# Mutating a nanobody against a Neokomagataea response regulator

The nanobody covered a patch of helix and adjoining loop on its target, a response regulator from Neokomagataea, where hydrophobic side chains lay beside acidic ones. All structures and binding effects described here were computed, not measured.

Target sequence: MTHSRTALVVEDDFIIRLCLTEFLEGEGFSVAEASGLEEVEAILDGGTTFDVLITDYYLTNSTGPEVVSAARKKQPSLPVIYISGNDVAPDGTSPLARHLTKPYALEDVLSAIDALTISSSR

Starting nanobody: QVQLQESGGGVVGPGGSLRLACAFSGRIDDVFLMAWFRQTPGEERDFVAAIFVKRGNTSYGDFVEGRFTITRDNAKNTVNLQMNFLKPEDTADYYCAAVEMDGGGIVFLYWGQGTQVTVSS

Structure prediction before any mutation:
């Protein structure tokens, strides 16, 4: 069962997380959801792997970089999309990261995913 | 401008049923989802149910356990919550919410004023 793309969505706002998850599922993704680092760590301890990680840069009790660090211990090349409230330049030391500024269009999330995985999506 | 008006709340005995309605002023096709939340005094709002307008699929909070059903009634321009097998724990103010998507991806969140559901033993 590897034909469906899988995403981990990390967003502390329940309604925004619900909207993003529904959008991605409508595009054919299997989505795991988390509100912060503790839930992410529980999911990762379960052995699940992902094709992309989408995370807010700032979370209530954690940060996007902390979430990414935890996930990349298991998947060092995991593609990441950061979502933030400003125009922070993308991490120039990680070619597997894209940055979206709030407010963002849901279609821009899909475009960023495709850009990170373009060699596999042709 | 989206305006939401809940109705159908009331008092019922344990095991009873109620049907809540949320009347929507505006084009429902411009709405990404409609949802119900509930709140008891001193607590944060708790997710009850959502219906996604385009696909028509639904999502429910874990505590619902198959007892509630969210549906869309196009004839009345409403979204309804059928609540069966009600328990005292379901006593709360129930709020309708709507999420509207703008062409720029901005998510607008609208709340109704709420309707009280009381399940008394």
């Amino acid at each position: 069962m590897t034909h469906s793309r899988t995403a981990l969505v990390v967003e502390d706002d329940f309604i925004i997380r619900l909207c993003l998850t529904e959008f991605l599922e409508g595009e054919g993704f299997s989505v795991a959801e988390a509100s912060g680092l503790e839930e992410v760590e529980a999911i990762l301890d379960g052995g699940t792997t992902f094709d992309v990680l989408i995370t807010d840069y700032y979370l209530t009790n954690s940060t996007g970089p902390e979430v990414v660090s935890a996930a990349r211990k298991k998947q060092p090349s995991l593609p990441v999309i950061y979502i933030s409230g400003n125009d922070v330049a993308p991490d120039g030391t990680s070619p597997l990261a894209r940055h979206l500024t709030k407010p963002y269009a849901l279609e821009d999330v899909l475009s960023a995913i495709d850009a990170l995985t373009i060699s596999s999506s042709r | 401008q989206v305006q939401l008006q809940e109705s159908g709340g009331g008092v019922v005995g344990p095991g009873g049923s109620l049907r809540l309605a949320c009347a929507f002023s505006g084009r429902i096709d411009d709405v990404f989802l409609m949802a119900w939340f509930r709140q008891t005094p001193g607590e944060e709002r708790d997710f009850v149910a959502a219906i996604f307008v385009k696909r028509g699929n639904t999502s429910y909070g874990d505590f619902v356990e198959g007892r509630f059903t969210i549906t869309r009634d196009n004839a009345k321009n409403t979204v309804n919550l059928q609540m069966n097998f009600l328990k005292p724990e379901d006593t709360a103010d129930y709020y309708c919410a709507a999420v509207e998507m703008d062409g720029g991806g901005i998510v607008f969140l609208y709340w109704g004023q709420g309707t009280q559901v009381t399940v008394s033993s």

Residues are numbered sequentially along each chain, not by an antibody scheme. Each round was built on and compared with the parent sequence, meaning the best design up to then.

## Round 1: M101L

M101L, in CDR3, was predicted to boost binding. Like the methionine before it, Leu101 rested against target Leu106. New contacts appeared elsewhere: binder Phe32 reached target Phe23, binder Val107 met target Cys19, and binder Gly105 formed a backbone-to-backbone hydrogen bond with target Leu106. The less flexible leucine may have helped seat the loop, and it was kept.

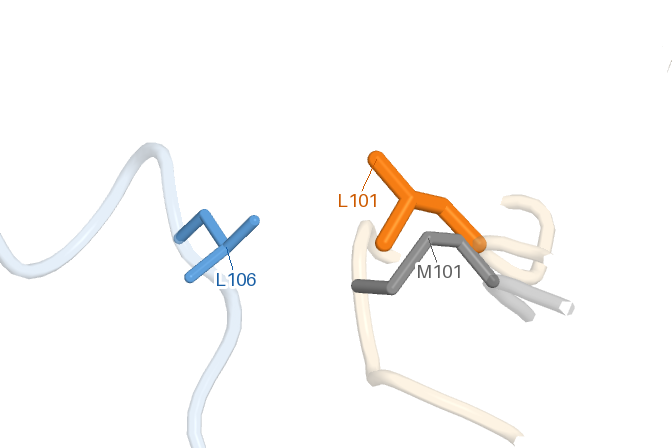
M101L beside target Leu106, with the old side chain gray, the new one orange and the target blue. Throughout, dashed lines are the polar contacts of just the one model drawn; the text counts only contacts that most of the models share.

## Round 2: L33G, G104R, I106V

With L33G in CDR1 and G104R and I106V in CDR3, the modelled interface improved. Where glycine had only grazed the target, Arg104 hydrogen-bonded to the backbone of target Pro103 and formed a salt bridge with Asp108. Binder Val106 lay along target Pro103, Tyr104 and Ala105, whereas isoleucine had covered only Ala105.

Binder Gly33 gave up leucine's contact with target Leu18, which binder Ser59 now touched. Binder Phe37 and Val99 also eased away from target Phe14 and Cys19, respectively. All three mutations were carried forward, their separate contributions unknown.

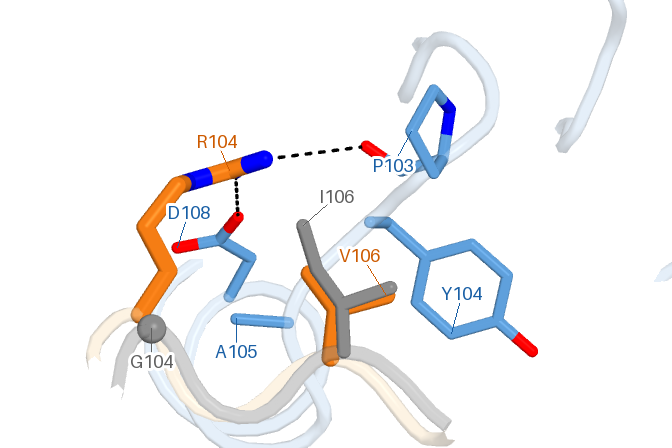
I106V and G104R with target Pro103, Tyr104, Ala105 and Asp108.

## Round 3: R55M, R104L, G105D

R55M in CDR2, with R104L and G105D in CDR3, was predicted to impair binding severely. The variant could not be placed reliably on the target. In the parent sequence, Arg55 had paired with target Glu22 and Glu25, and Arg104 with target Asp108. Removing two positive charges and adding a negative one plausibly suited this acidic surface poorly, and aspartate may also have disturbed the backbone bond made by Gly105. None was kept.

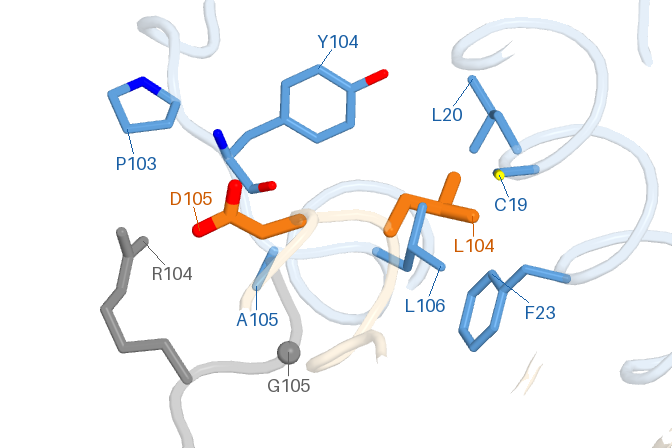
R104L and G105D overlaid on the parent pose, near target Cys19, Phe23 and Pro103 through Leu106.

## Round 4: D30N, V99P, V106I

Predicted binding was much weaker after D30N in CDR1 and V99P and V106I in CDR3, and the set was discarded. No dependable pose emerged. Binder Asp30 had lacked a steady contact, and isoleucine had already been accommodated at 106 in earlier designs. Val99 had only brushed target Cys19, but proline restricts the backbone and may have distorted the base of CDR3.

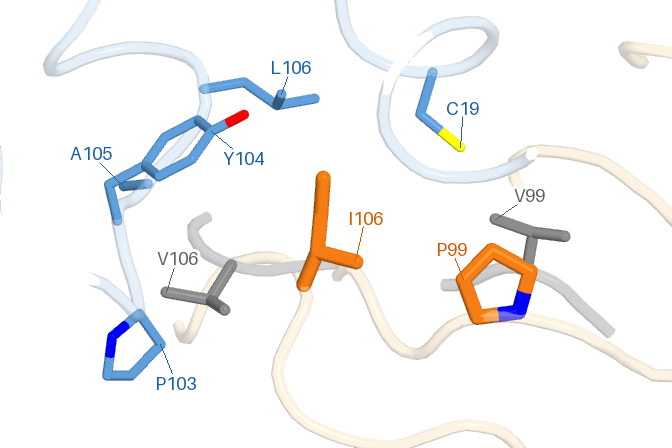
V106I and V99P superimposed on the parent pose, with target Cys19 and Pro103 through Leu106.

## Round 5: N57T, V99F, L109V

The variant carrying N57T in CDR2 and V99F and L109V in CDR3 was expected to be a stronger binder. Phe99 spread across target Ile15, Leu18 and Cys19, a hydrophobic patch that valine had scarcely reached. Binder Val109, unlike the parent's leucine, settled against target Ile15, as did framework Trp111. Thr57 preserved asparagine's hydrogen bond to target Glu22.

Fuller coverage of the helix probably outweighed two lost contacts, binder Ser59 with target Leu18 and binder Leu101 with target Leu106. This variant became the parent sequence.

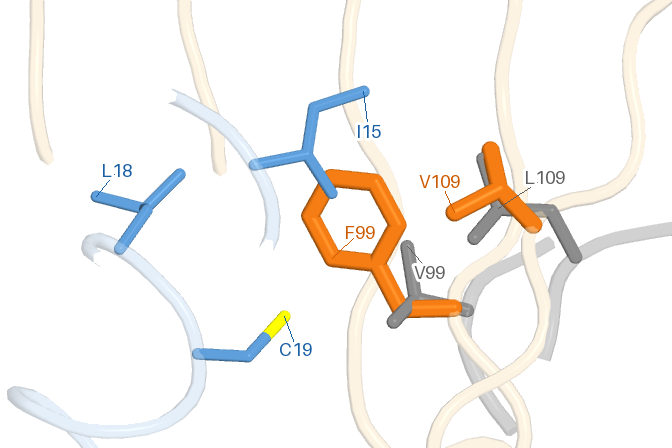
V99F and L109V with target Ile15, Leu18 and Cys19.

## Round 6: F52L, R55K, F99L

The modelled interface deteriorated sharply with F52L and R55K in CDR2 and F99L in CDR3. Leu52 retained target Glu22 but lost Leu18, while Leu99 held only target Cys19. Lys55, though still positive, made neither of arginine's salt bridges, and binder Phe32 slipped off target Phe23. Shorter reach at all three positions could explain the decline. The parent sequence stood.

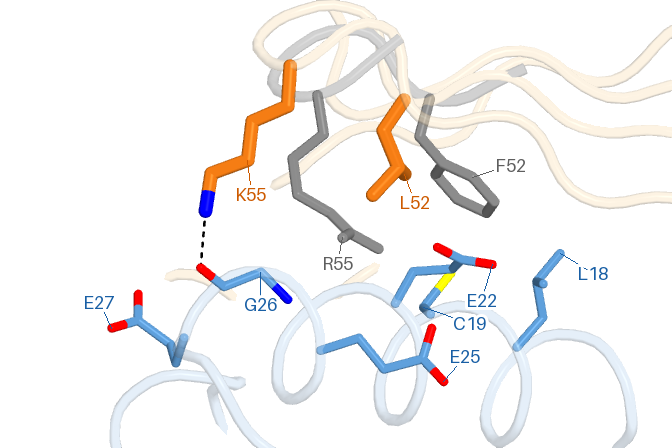
R55K and F52L near target Leu18, Glu22, Glu25 and Gly26.

## Round 7: F52Y, R55G, V107S

Together, F52Y and R55G in CDR2 and V107S in CDR3 were predicted to diminish binding greatly, and were dropped. Without a trustworthy pose, only the old contacts offered clues. Glycine could not replace arginine's salt bridges, serine put a polar group where valine had met target Cys19 and Leu106, and tyrosine added a hydroxyl to a ring lying against target Leu18 and Glu22.

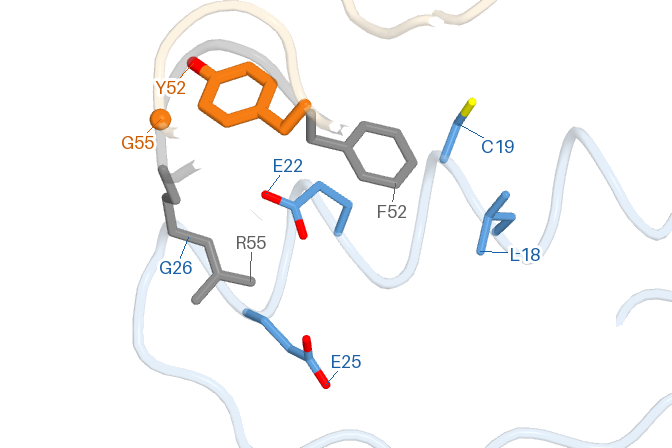
F52Y and R55G laid onto the parent pose, with target Leu18, Glu22, Glu25 and Gly26.

## Round 8: F32M, F52W, S59Y

F32M in CDR1, with F52W and S59Y in CDR2, gave far weaker predicted binding and was not retained. The variant's placement was uncertain. Phe32 had spanned target Cys19, Glu22, Phe23 and Leu106, which flexible methionine might not manage. The larger side chains at 52 and 59 may also have crowded target Leu18.

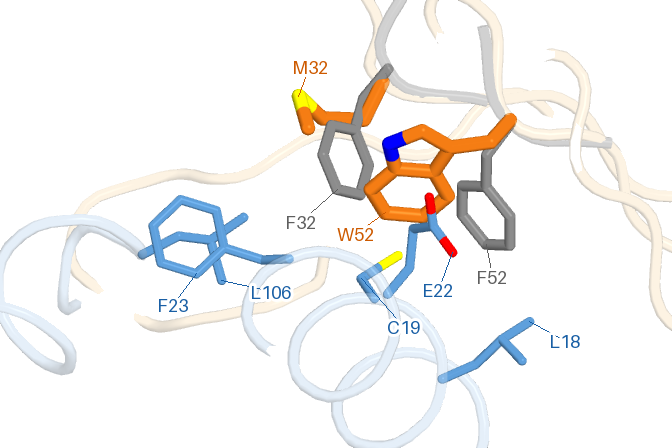
F52W and F32M overlaid on the parent pose, with target Leu18, Cys19, Glu22, Phe23 and Leu106.

## Round 9: R104K

R104K, in CDR3, left predicted binding essentially unchanged. By now Arg104 no longer showed its salt bridge, only the hydrogen bond to the backbone of target Pro103. Lysine lost that bond and merely skimmed target Ala105, suggesting that the bond contributed little. Arginine stayed.

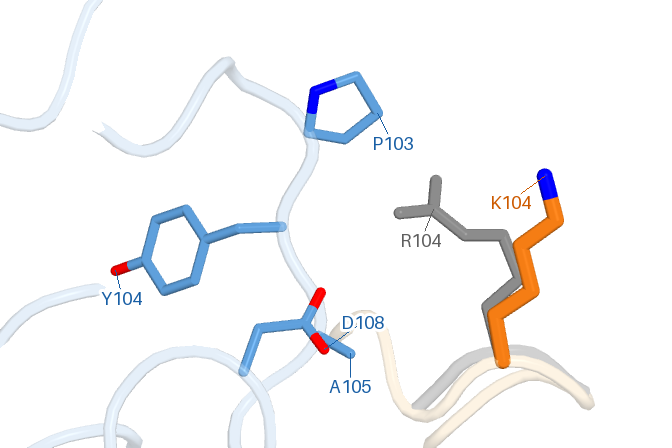
R104K with target Pro103, Tyr104, Ala105 and Asp108.

## Round 10: F99M, V107L, F108N

The modelled interface held about level under the CDR3 mutations F99M, V107L and F108N. Met99 kept target Ile15 and Cys19 but not Leu18. Leu107 kept target Cys19 and released Leu106, which binder Leu101 picked up again, perhaps in compensation. Neither residue at binder position 108 made a lasting contact. The parent sequence was retained.

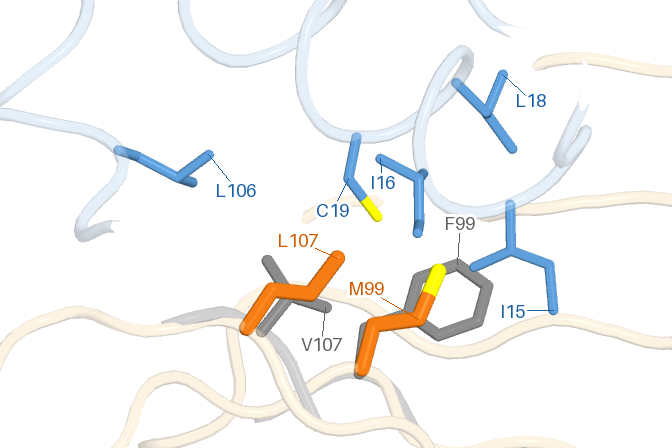
F99M and V107L near target Ile15, Leu18, Cys19 and Leu106.

## Round 11: R55I, G105H, V106I

A much weaker binder was expected from R55I in CDR2 plus G105H and V106I in CDR3. No reliable arrangement of the complex was found. Isoleucine at 55 could not pair with the target's glutamates, and histidine added bulk where Gly105 had approached the backbone of target Leu106. Either could have been costly, and the set was abandoned.

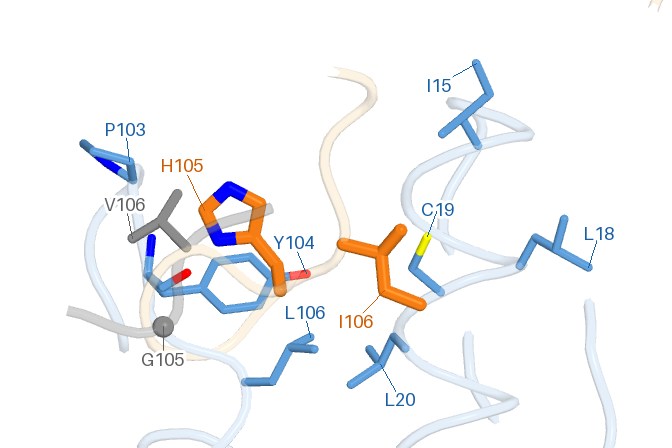
G105H and V106I superimposed on the parent pose, near target Cys19, Pro103, Tyr104 and Leu106.

## Round 12: F99Y, R104Y, G105Q

F99Y, R104Y and G105Q, all in CDR3, were predicted to impair binding heavily. Tyr99 touched target Ile15 and Cys19 but lost Leu18, and binder Tyr104 lacked the bond to target Pro103. Gln105 leaned on target Glu107 instead of bonding to the Leu106 backbone. Since similar contact losses at 99 and 104 had been tolerated, replacing glycine seemed the likeliest cause, though it was not tested alone. Nothing was carried forward.

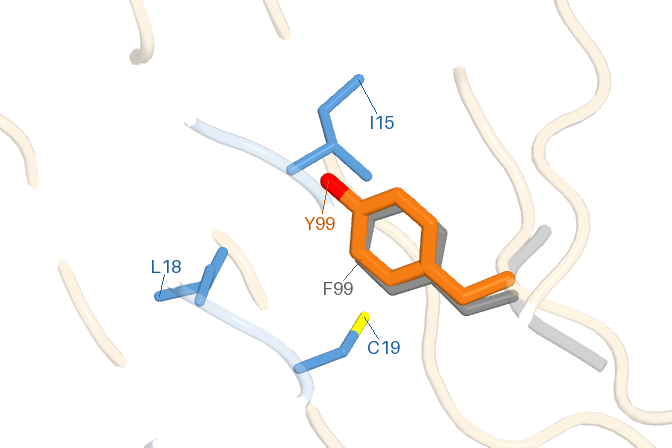
F99Y with target Ile15, Leu18 and Cys19.

## Round 13: R104Y

On its own, R104Y made no appreciable difference to predicted binding and was not adopted. Like lysine, tyrosine at this CDR3 position exchanged the bond to target Pro103 for a glancing touch on Ala105. This pointed to G105Q, F99Y or the combination as the source of the previous round's decline.

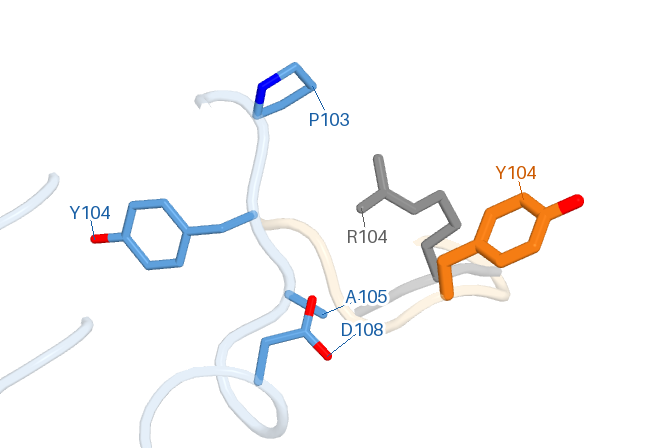
R104Y beside target Pro103, Tyr104, Ala105 and Asp108.

## Round 14: I28T, D30L, E100V

Predicted binding stayed about the same with I28T and D30L in CDR1 and E100V in CDR3. None of these positions engaged the target steadily before or after, which may be why even removing two negative charges mattered little. The parent sequence remained in place.

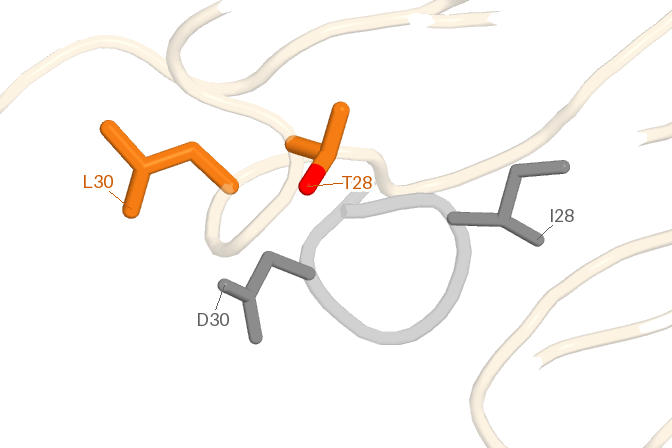
I28T and D30L, with the old binder laid onto the new pose and no target residue near enough to draw.

## Round 15: F32I, G105Y, V107T

With F32I in CDR1 and G105Y and V107T in CDR3, the modelled interface deteriorated greatly. Ile32 reached only target Cys19, giving up Glu22, Phe23 and Leu106. Tyr105 lay against target Pro103 and Tyr104 without glycine's backbone bond, and Thr107 kept only target Cys19. All three positions thus let go of target Leu106, a plausible reason for the decline. The mutations were rejected.

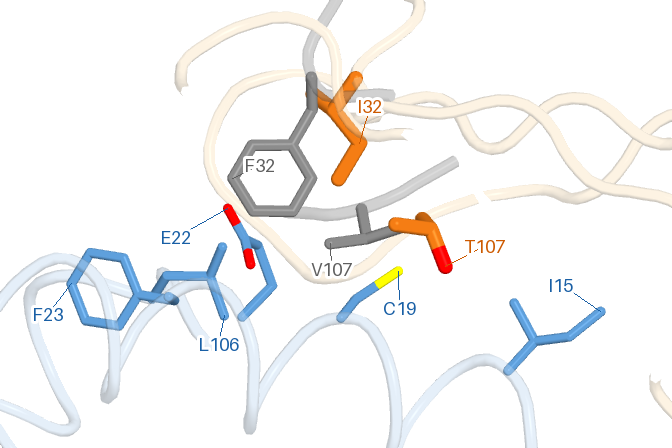
F32I and V107T with target Ile15, Cys19, Glu22, Phe23 and Leu106.

## The resulting design

The best design came from round 5 and carried L33G, N57T, V99F, M101L, G104R, I106V and L109V. Its predicted binding was far stronger than that of the starting nanobody, and its interface was modelled with confidence.

Final sequence: QVQLQESGGGVVGPGGSLRLACAFSGRIDDVFGMAWFRQTPGEERDFVAAIFVKRGTTSYGDFVEGRFTITRDNAKNTVNLQMNFLKPEDTADYYCAAFELDGRGVVFVYWGQGTQVTVSS

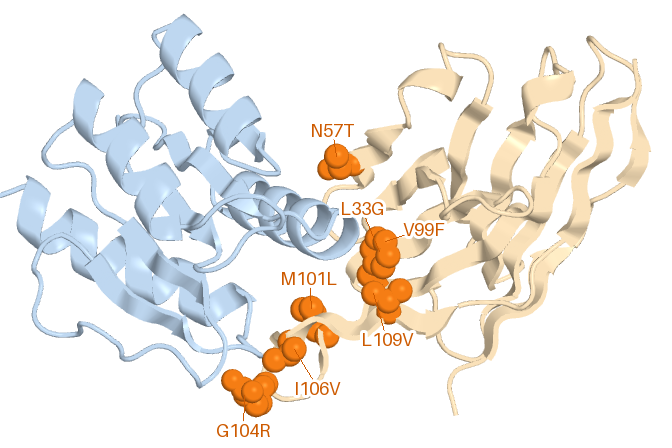
The final complex, with the target pale blue, the binder pale orange and side chains that differ from the start as orange spheres.

## What this target wants from a binder

The predictions favored broad hydrophobic coverage of target Phe14, Ile15, Leu18 and Cys19, supplied by binder Phe37, Phe47, Phe52, Phe99, Val109 and Trp111. Position 99 appeared to suit a large nonpolar side chain, with methionine tolerated in one combination. At the acidic edge, they favored binder Arg55 pairing with target Glu22 and Glu25, supported by a hydrogen-bonding residue at 57. Around target Leu106, they favored aromatic Phe32, nonpolar Val107 and a glycine at 105 making the backbone bond, with binder Val106 along the neighboring loop.

Every variant that replaced binder Phe32, Phe52, Arg55 or Gly105 had much weaker predicted binding, as did the one with proline at 99. The predictions therefore argued against those changes, although each was tried only alongside others. Binder position 104 accepted lysine or tyrosine, and the changes at 28, 100 and 108, which made no steady contact, came with little predicted effect.